# Nanobody swaps against a streptococcal exporter-like protein

The starting design was a 121-residue nanobody that sat with its CDR1 and CDR3 loops against a Streptococcus protein containing a threonine/serine exporter-like N-terminal domain. All structures and outcomes here were computed, not measured, with each binding change reflecting a computational prediction of that variant's interface.

Target sequence: MEESRELNAVIDVIMLAGTILLKSGSEIHRVEDTMIRIAHSQGIVDCNVLAMPAAIFFSIENTNISRMKRVTSSSYNIEKVCDVNQISRQLVGAD

Starting nanobody: QVQLQESGGGLVQAGGSLRLSCAASRSSLRPNSMNWYRQPPGMQRELVATITNDGSTDYADSVKGRFTISRDRARNTVYLQMNSLKPEDTGVYYCNAVVEYRLIGSGEEYWGQGTQVTVSS

Numbering runs sequentially along each chain, without an antibody scheme. In CDR1, Ser28 and Arg30 made backbone hydrogen bonds to the target's loop residues Val45 and Gly43, respectively. In CDR3, Tyr101, Leu103 and Ile104 lay against the target's helices, Arg102 and Leu103 bonded to target Gln42, and Glu108 bonded to target Ser4. Each round began from the best design so far, called the reference.

Round 1. Ser28 to Arg had a negative predicted binding outlook. Arginine kept serine's hydrogen bonds, added a salt bridge to target Asp46 and touched target Ile60 and Asn62. These gains did not explain the decline, and the reference stood.

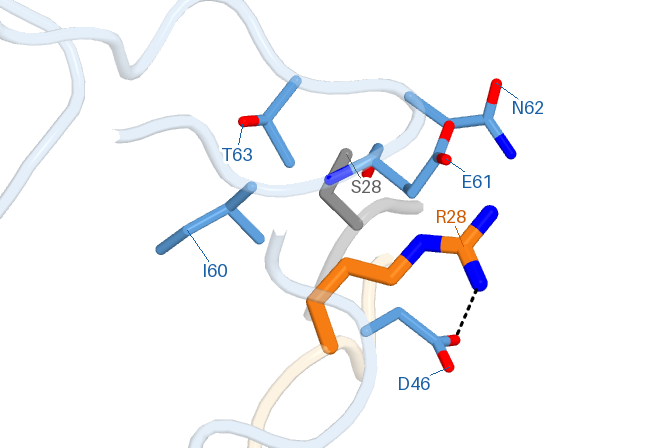
Ser28 to Arg near target Asp46, Ile60 and Asn62, with the old side chain gray, the new one orange and target residues blue. These views use one predicted model apiece and draw its polar contacts as dashes; the text follows the consensus of the predictions, so the two can differ.

Round 2. With Ser27 to Thr, Glu100 to Thr and Leu103 to Pro applied, predicted binding fell sharply. The model could not place this variant reliably. Proline lacks a backbone hydrogen to donate and may have disturbed Leu103's hold on target Val13 and Gln42, though the swaps were not separated.

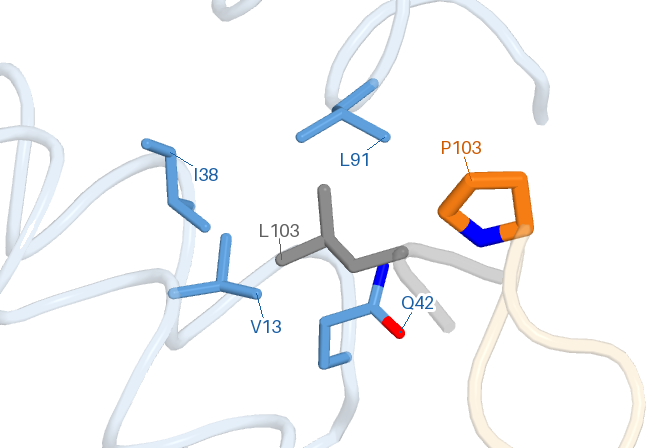
Leu103 to Pro near target Val13, Ile38 and Gln42.

Round 3. Leu103 to Phe with Ser106 to Leu was predicted to be very detrimental to binding. Again, no trustworthy arrangement emerged. Both CDR3 side chains grew, one beside target Val13 and the other near target Glu6, so crowding was a possible cause.

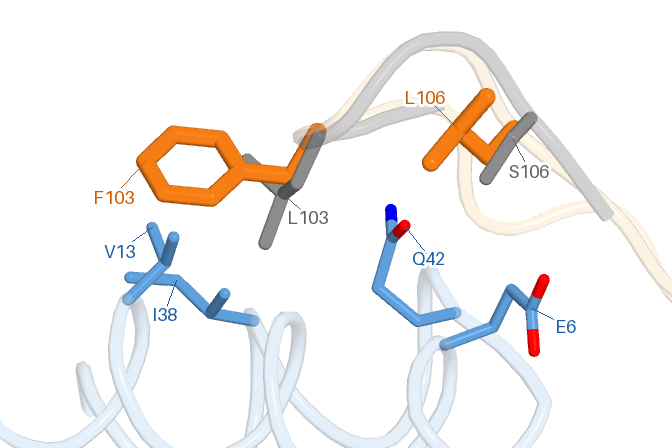
Leu103 to Phe and Ser106 to Leu, overlaid on the earlier pose near target Glu6, Val13 and Gln42.

Round 4. For Ser28 to Tyr with Arg102 to Gln, the computed binding outlook was positive. Tyrosine gave up serine's bond to target Glu61 but spread across target Leu7, Ile60, Thr63 and Ile65, a largely nonpolar patch suited to a ring. Glutamine added a hydrogen bond to target Gln42. Either could have helped, and both entered the reference.

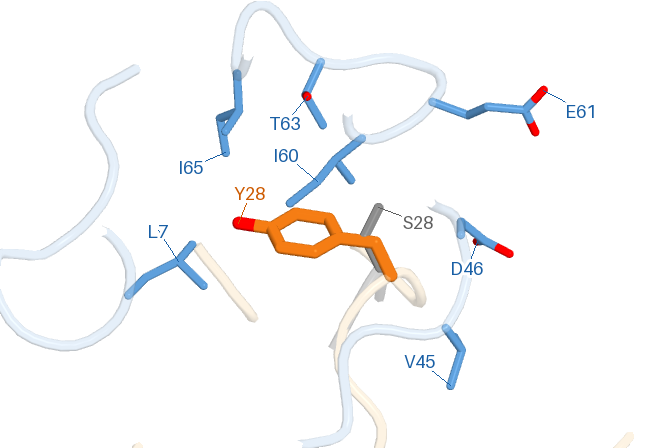
Ser28 to Tyr among target Leu7, Ile60, Thr63 and Ile65.

Round 5. With Tyr28 to Asn and Leu29 to Ser, modelled binding was much reduced. Asparagine only grazed the patch tyrosine had covered, and serine lost leucine's packing against target Ile44. Small polar side chains probably buried too little of this surface.

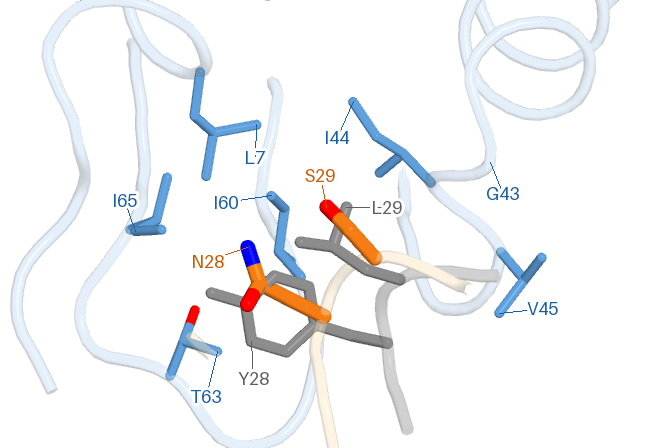
Tyr28 to Asn and Leu29 to Ser near target Leu7, Ile44 and Ile60.

Round 6. Together, Arg26 to Phe, Arg30 to Ser and Ser106 to Tyr were predicted to harm binding badly. Ser30 kept the backbone bond to target Gly43 but lost arginine's contacts with target His40 and Val45. Neither new ring found a firm contact to compensate.

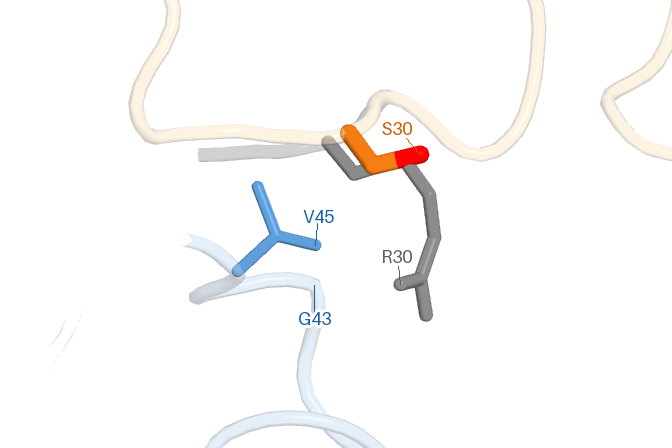
Arg30 to Ser near target Gly43 and Val45, with the old binder overlaid on the new pose.

Round 7. For Arg30 to Ile, Asn32 to Ser and Glu108 to Asp, the predicted binding outlook was positive. Isoleucine lost the bond to target His40 but still covered target Gly43 and Val45. The shorter Asp108 kept its bond to target Ser4 and no longer pressed against target Glu6, perhaps easing repulsion, although the two acids stayed close. Ser32 had no lasting contact. Elsewhere, Leu103 gained target Val10 while Leu29 loosened from target Ile44. All three swaps joined the reference.

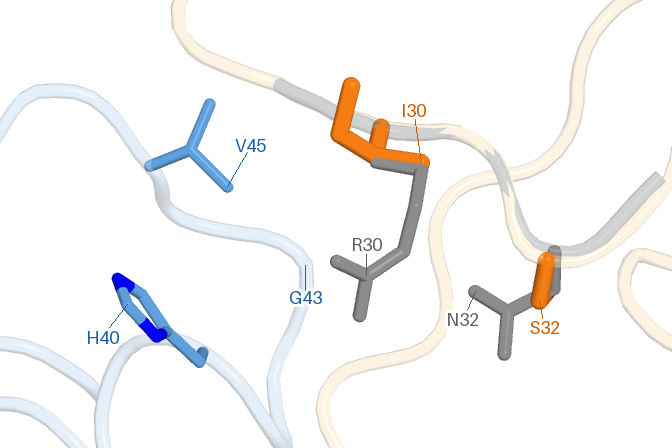
Arg30 to Ile and Asn32 to Ser, with target His40, Gly43 and Val45.

Round 8. With Arg26 to Leu, Ile30 to Lys and Asp108 to Ser, expected binding dropped steeply. Leu26 lay clear of the target, Lys30 lost target Val45, and Leu103 slipped off target Val10. Ser108 kept the bond to target Ser4 without the charge repulsion, but that did not rescue the combination.

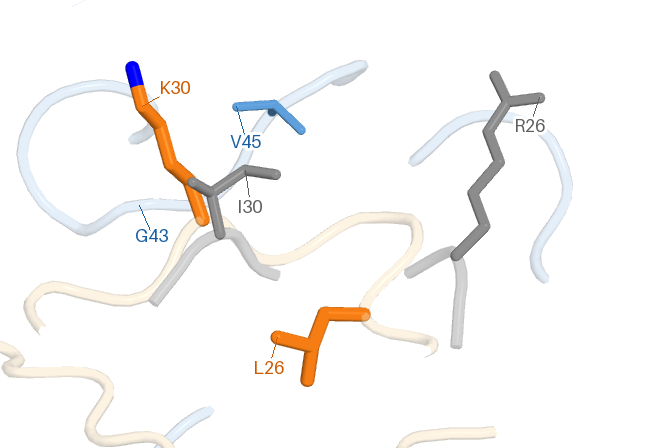
Ile30 to Lys and Arg26 to Leu, with target Gly43 and Val45 and the old binder overlaid on the new pose.

Round 9. Leu29 to Asn with Glu100 to Asp was predicted to be strongly detrimental. Position 29 lost a faint contact with target Leu7, while position 100 still just brushed target Gln42. Such small contact changes left the drop unexplained.

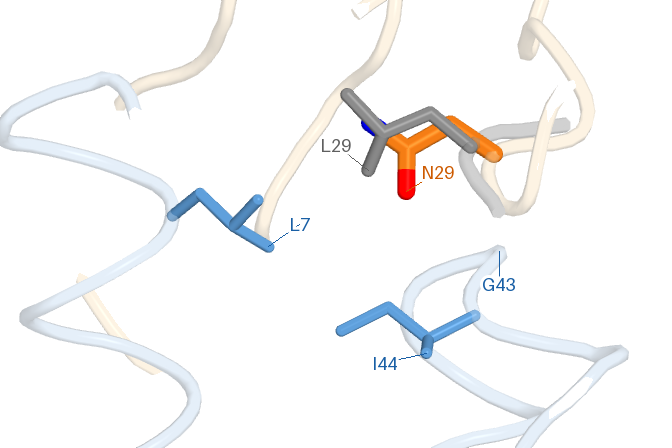
Leu29 to Asn near target Leu7, Gly43 and Ile44, with the old binder overlaid on the new pose.

Round 10. Ile30 to Thr with Asp108 to Ser had a strongly negative predicted outlook. Threonine, branched like isoleucine but smaller and polar, lost target Val45. Ser108 lost the bond to target Ser4, and Leu103 again left target Val10. Any of these losses could have mattered.

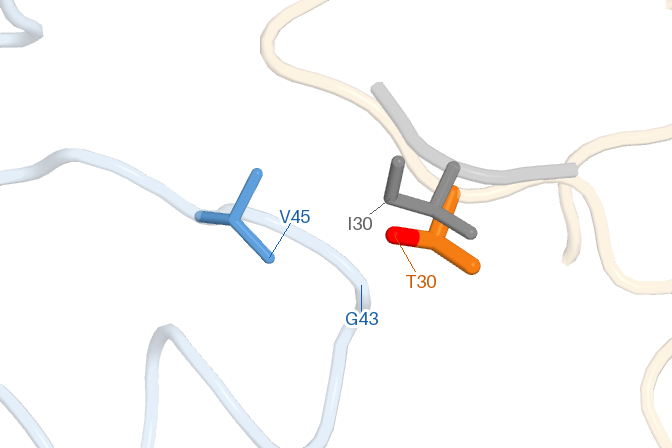
Ile30 to Thr near target Gly43 and Val45, with the old binder overlaid on the new pose.

Round 11. With Tyr28 to Phe, Leu29 to Met and Gln102 to Lys, binding was expected to be far weaker. Phenylalanine covered much of tyrosine's patch but exchanged target Ile65 for Asp46, and methionine settled against target Gly43 and Ile44. Lysine lost the extra bond to target Gln42, while Leu103 left target Val10 and Val13, suggesting a looser CDR3.

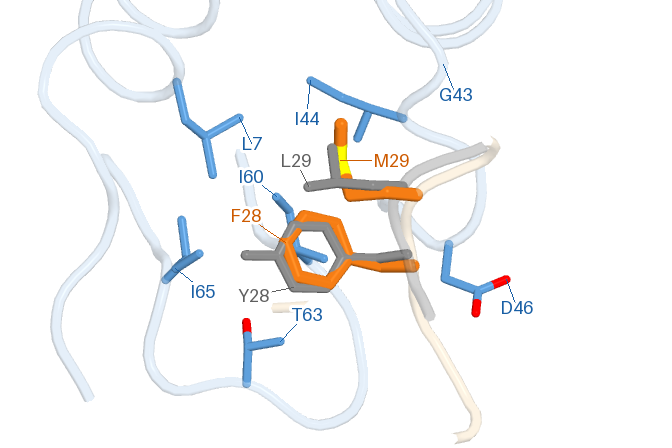
Tyr28 to Phe and Leu29 to Met near target Leu7, Ile44, Ile60 and Ile65.

Round 12. Ser56 to Gly was predicted to be about neutral for binding. This CDR2 position had no lasting target contact with either residue, which fitted the result. The reference kept serine.

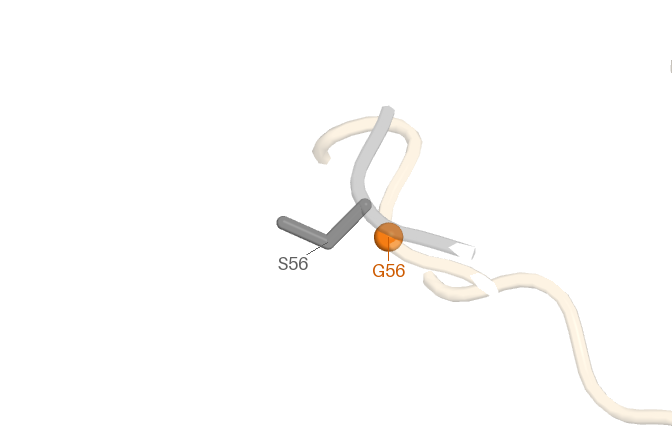
Ser56 to Gly, with no target residue near enough to draw.

Round 13. For Tyr28 to Ser with Gln102 to Arg, the predicted binding outlook was very poor. These swaps undid round 4. Serine regained the bond to target Glu61 but abandoned the nonpolar patch, arginine lost the extra bond to target Gln42, and Leu103 lost target Val13.

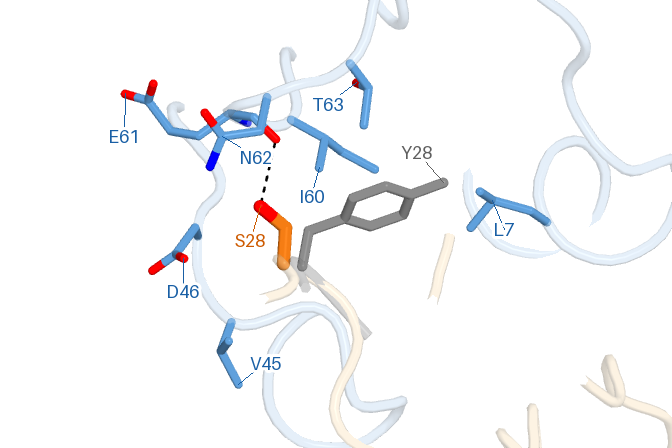
Tyr28 to Ser near target Leu7, Asp46, Ile60 and Glu61.

Round 14. With Tyr28 to Val and Leu103 to Ile, modelled binding was greatly reduced. Valine touched target Met1, Ile60 and Thr63 but missed Leu7 and Ile65. Ile103 kept leucine's contacts and added target Leu91. The shorter reach at position 28 was therefore a plausible, though unproven, cause.

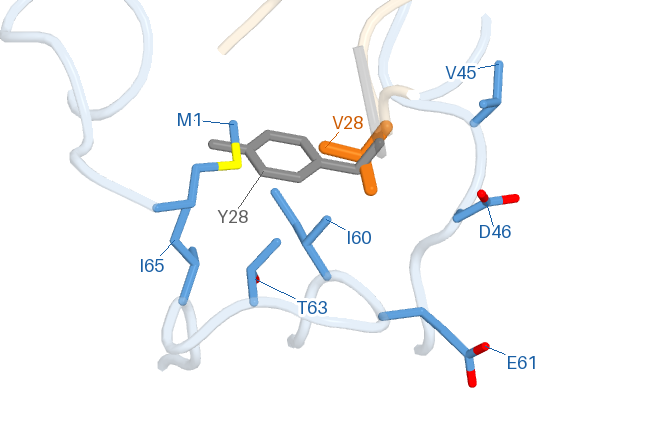
Tyr28 to Val near target Met1, Ile60, Thr63 and Ile65.

Round 15. Leu29 to Ile was predicted to be detrimental to binding. Isoleucine sat more firmly against target Leu7, but Leu103 lost target Val10. Branching nearer the backbone may have shifted how the loops sat.

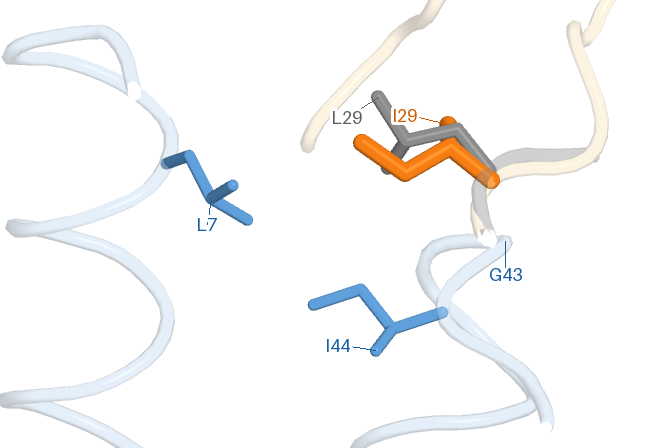
Leu29 to Ile near target Leu7, Gly43 and Ile44.

Round 16. Glu100 to His had a positive computed binding outlook. Both residues merely brushed target Gln42, so contacts offered no explanation. Removing a negative charge near an acidic target may have helped, as may a change in CDR3 shape. His100 entered the reference.

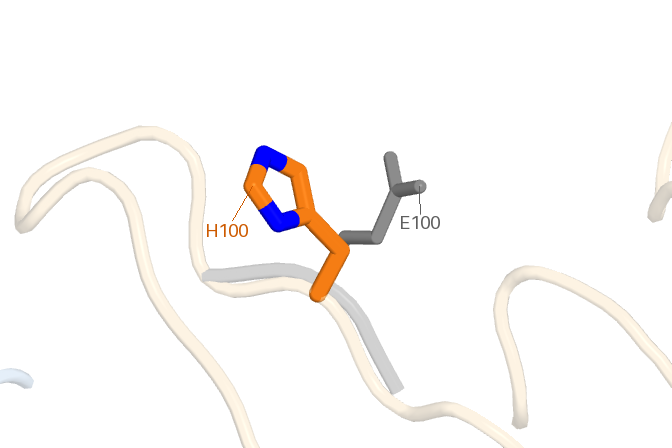
Glu100 to His, with no target residue near enough to draw.

Round 17. With Ser27 to Tyr, Leu103 to Tyr and Gly107 to His, expected binding was much poorer. Tyr103 touched target Ile38 in place of Val10, while Tyr27 and His107 made only glancing contacts. Gln102 lost its extra bond to target Gln42, and Ile30 its packing against target Gly43, suggesting that the added bulk unsettled both loops.

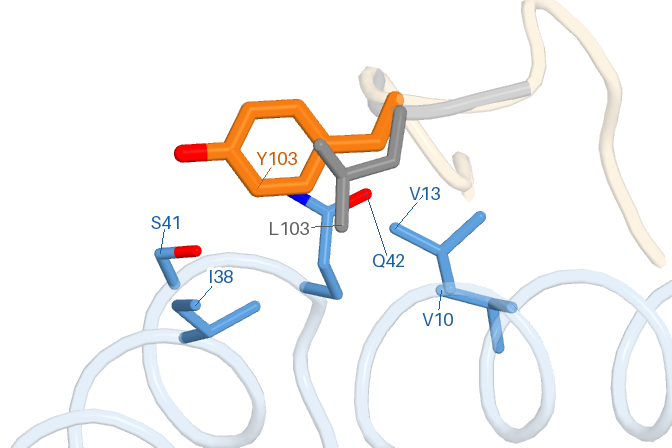
Leu103 to Tyr near target Val10, Val13, Ile38 and Gln42.

Round 18. Leu103 to Glu was predicted to be highly detrimental to binding. Glutamate kept target Val13 and Gln42 but lost Val10, and Gln102 and Ile30 suffered the same losses as in round 17. Placing a charge against this nonpolar helical surface was probably costly.

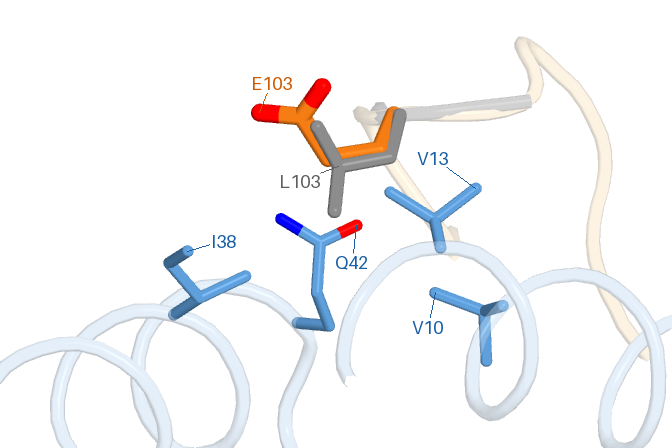
Leu103 to Glu near target Val10, Val13 and Gln42.

Round 19. For Tyr28 to Arg, the predicted binding outlook was strongly negative. Arginine again formed a salt bridge with target Asp46, but gave up target Leu7, Thr63 and Ile65, while Leu103 lost target Val10. Charge pairing apparently could not replace the ring's coverage.

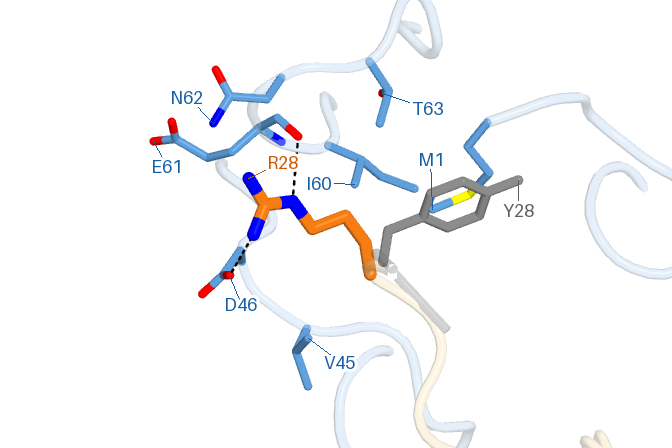
Tyr28 to Arg near target Asp46, Ile60 and Thr63, with the old binder overlaid on the new pose.

The best design was the round 16 reference, carrying Tyr28, Ile30, Ser32, His100, Gln102 and Asp108. Its interface was confidently modelled, and it was predicted to bind far better than the start.

Final nanobody: QVQLQESGGGLVQAGGSLRLSCAASRSYLIPSSMNWYRQPPGMQRELVATITNDGSTDYADSVKGRFTISRDRARNTVYLQMNSLKPEDTGVYYCNAVVHYQLIGSGDEYWGQGTQVTVSS

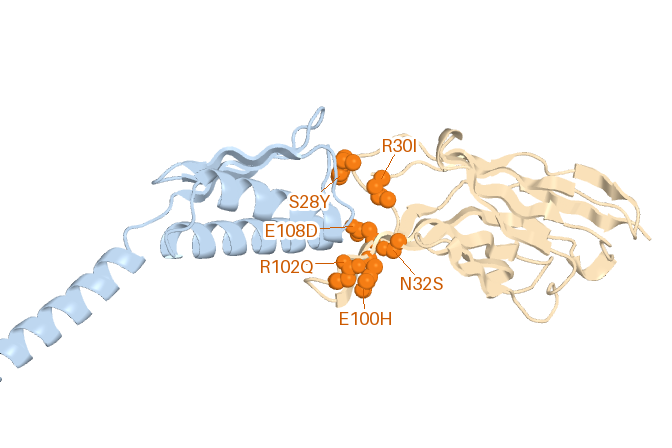
The final complex, with the target pale blue, the binder pale orange and side chains that differ from the start as orange spheres.

For this target, the predictions favored nonpolar coverage from both loops, anchored by backbone bonds to target Gly43, Val45 and Gln42. In CDR1, that meant tyrosine at 28 spanning target Leu7, Ile60, Thr63 and Ile65, leucine at 29, and isoleucine at 30 reaching target Val45. In CDR3, it meant leucine at 103 against target Val10 and Val13, flanked by the unvaried Tyr101 and Ile104, with histidine preferred to glutamate at 100. Gln102 and Asp108 supplied hydrogen bonds to target Gln42 and Ser4, although they, like Tyr28 and Ile30, were never introduced alone.

The predictions disfavored arginine at 28 despite its salt bridge, isoleucine at 29 and glutamate at 103. Less certainly, since these came in combinations, they argued against small residues at 28, polar ones at 29, those that missed target Val45 at 30, proline or aromatic rings at 103, and serine at 108.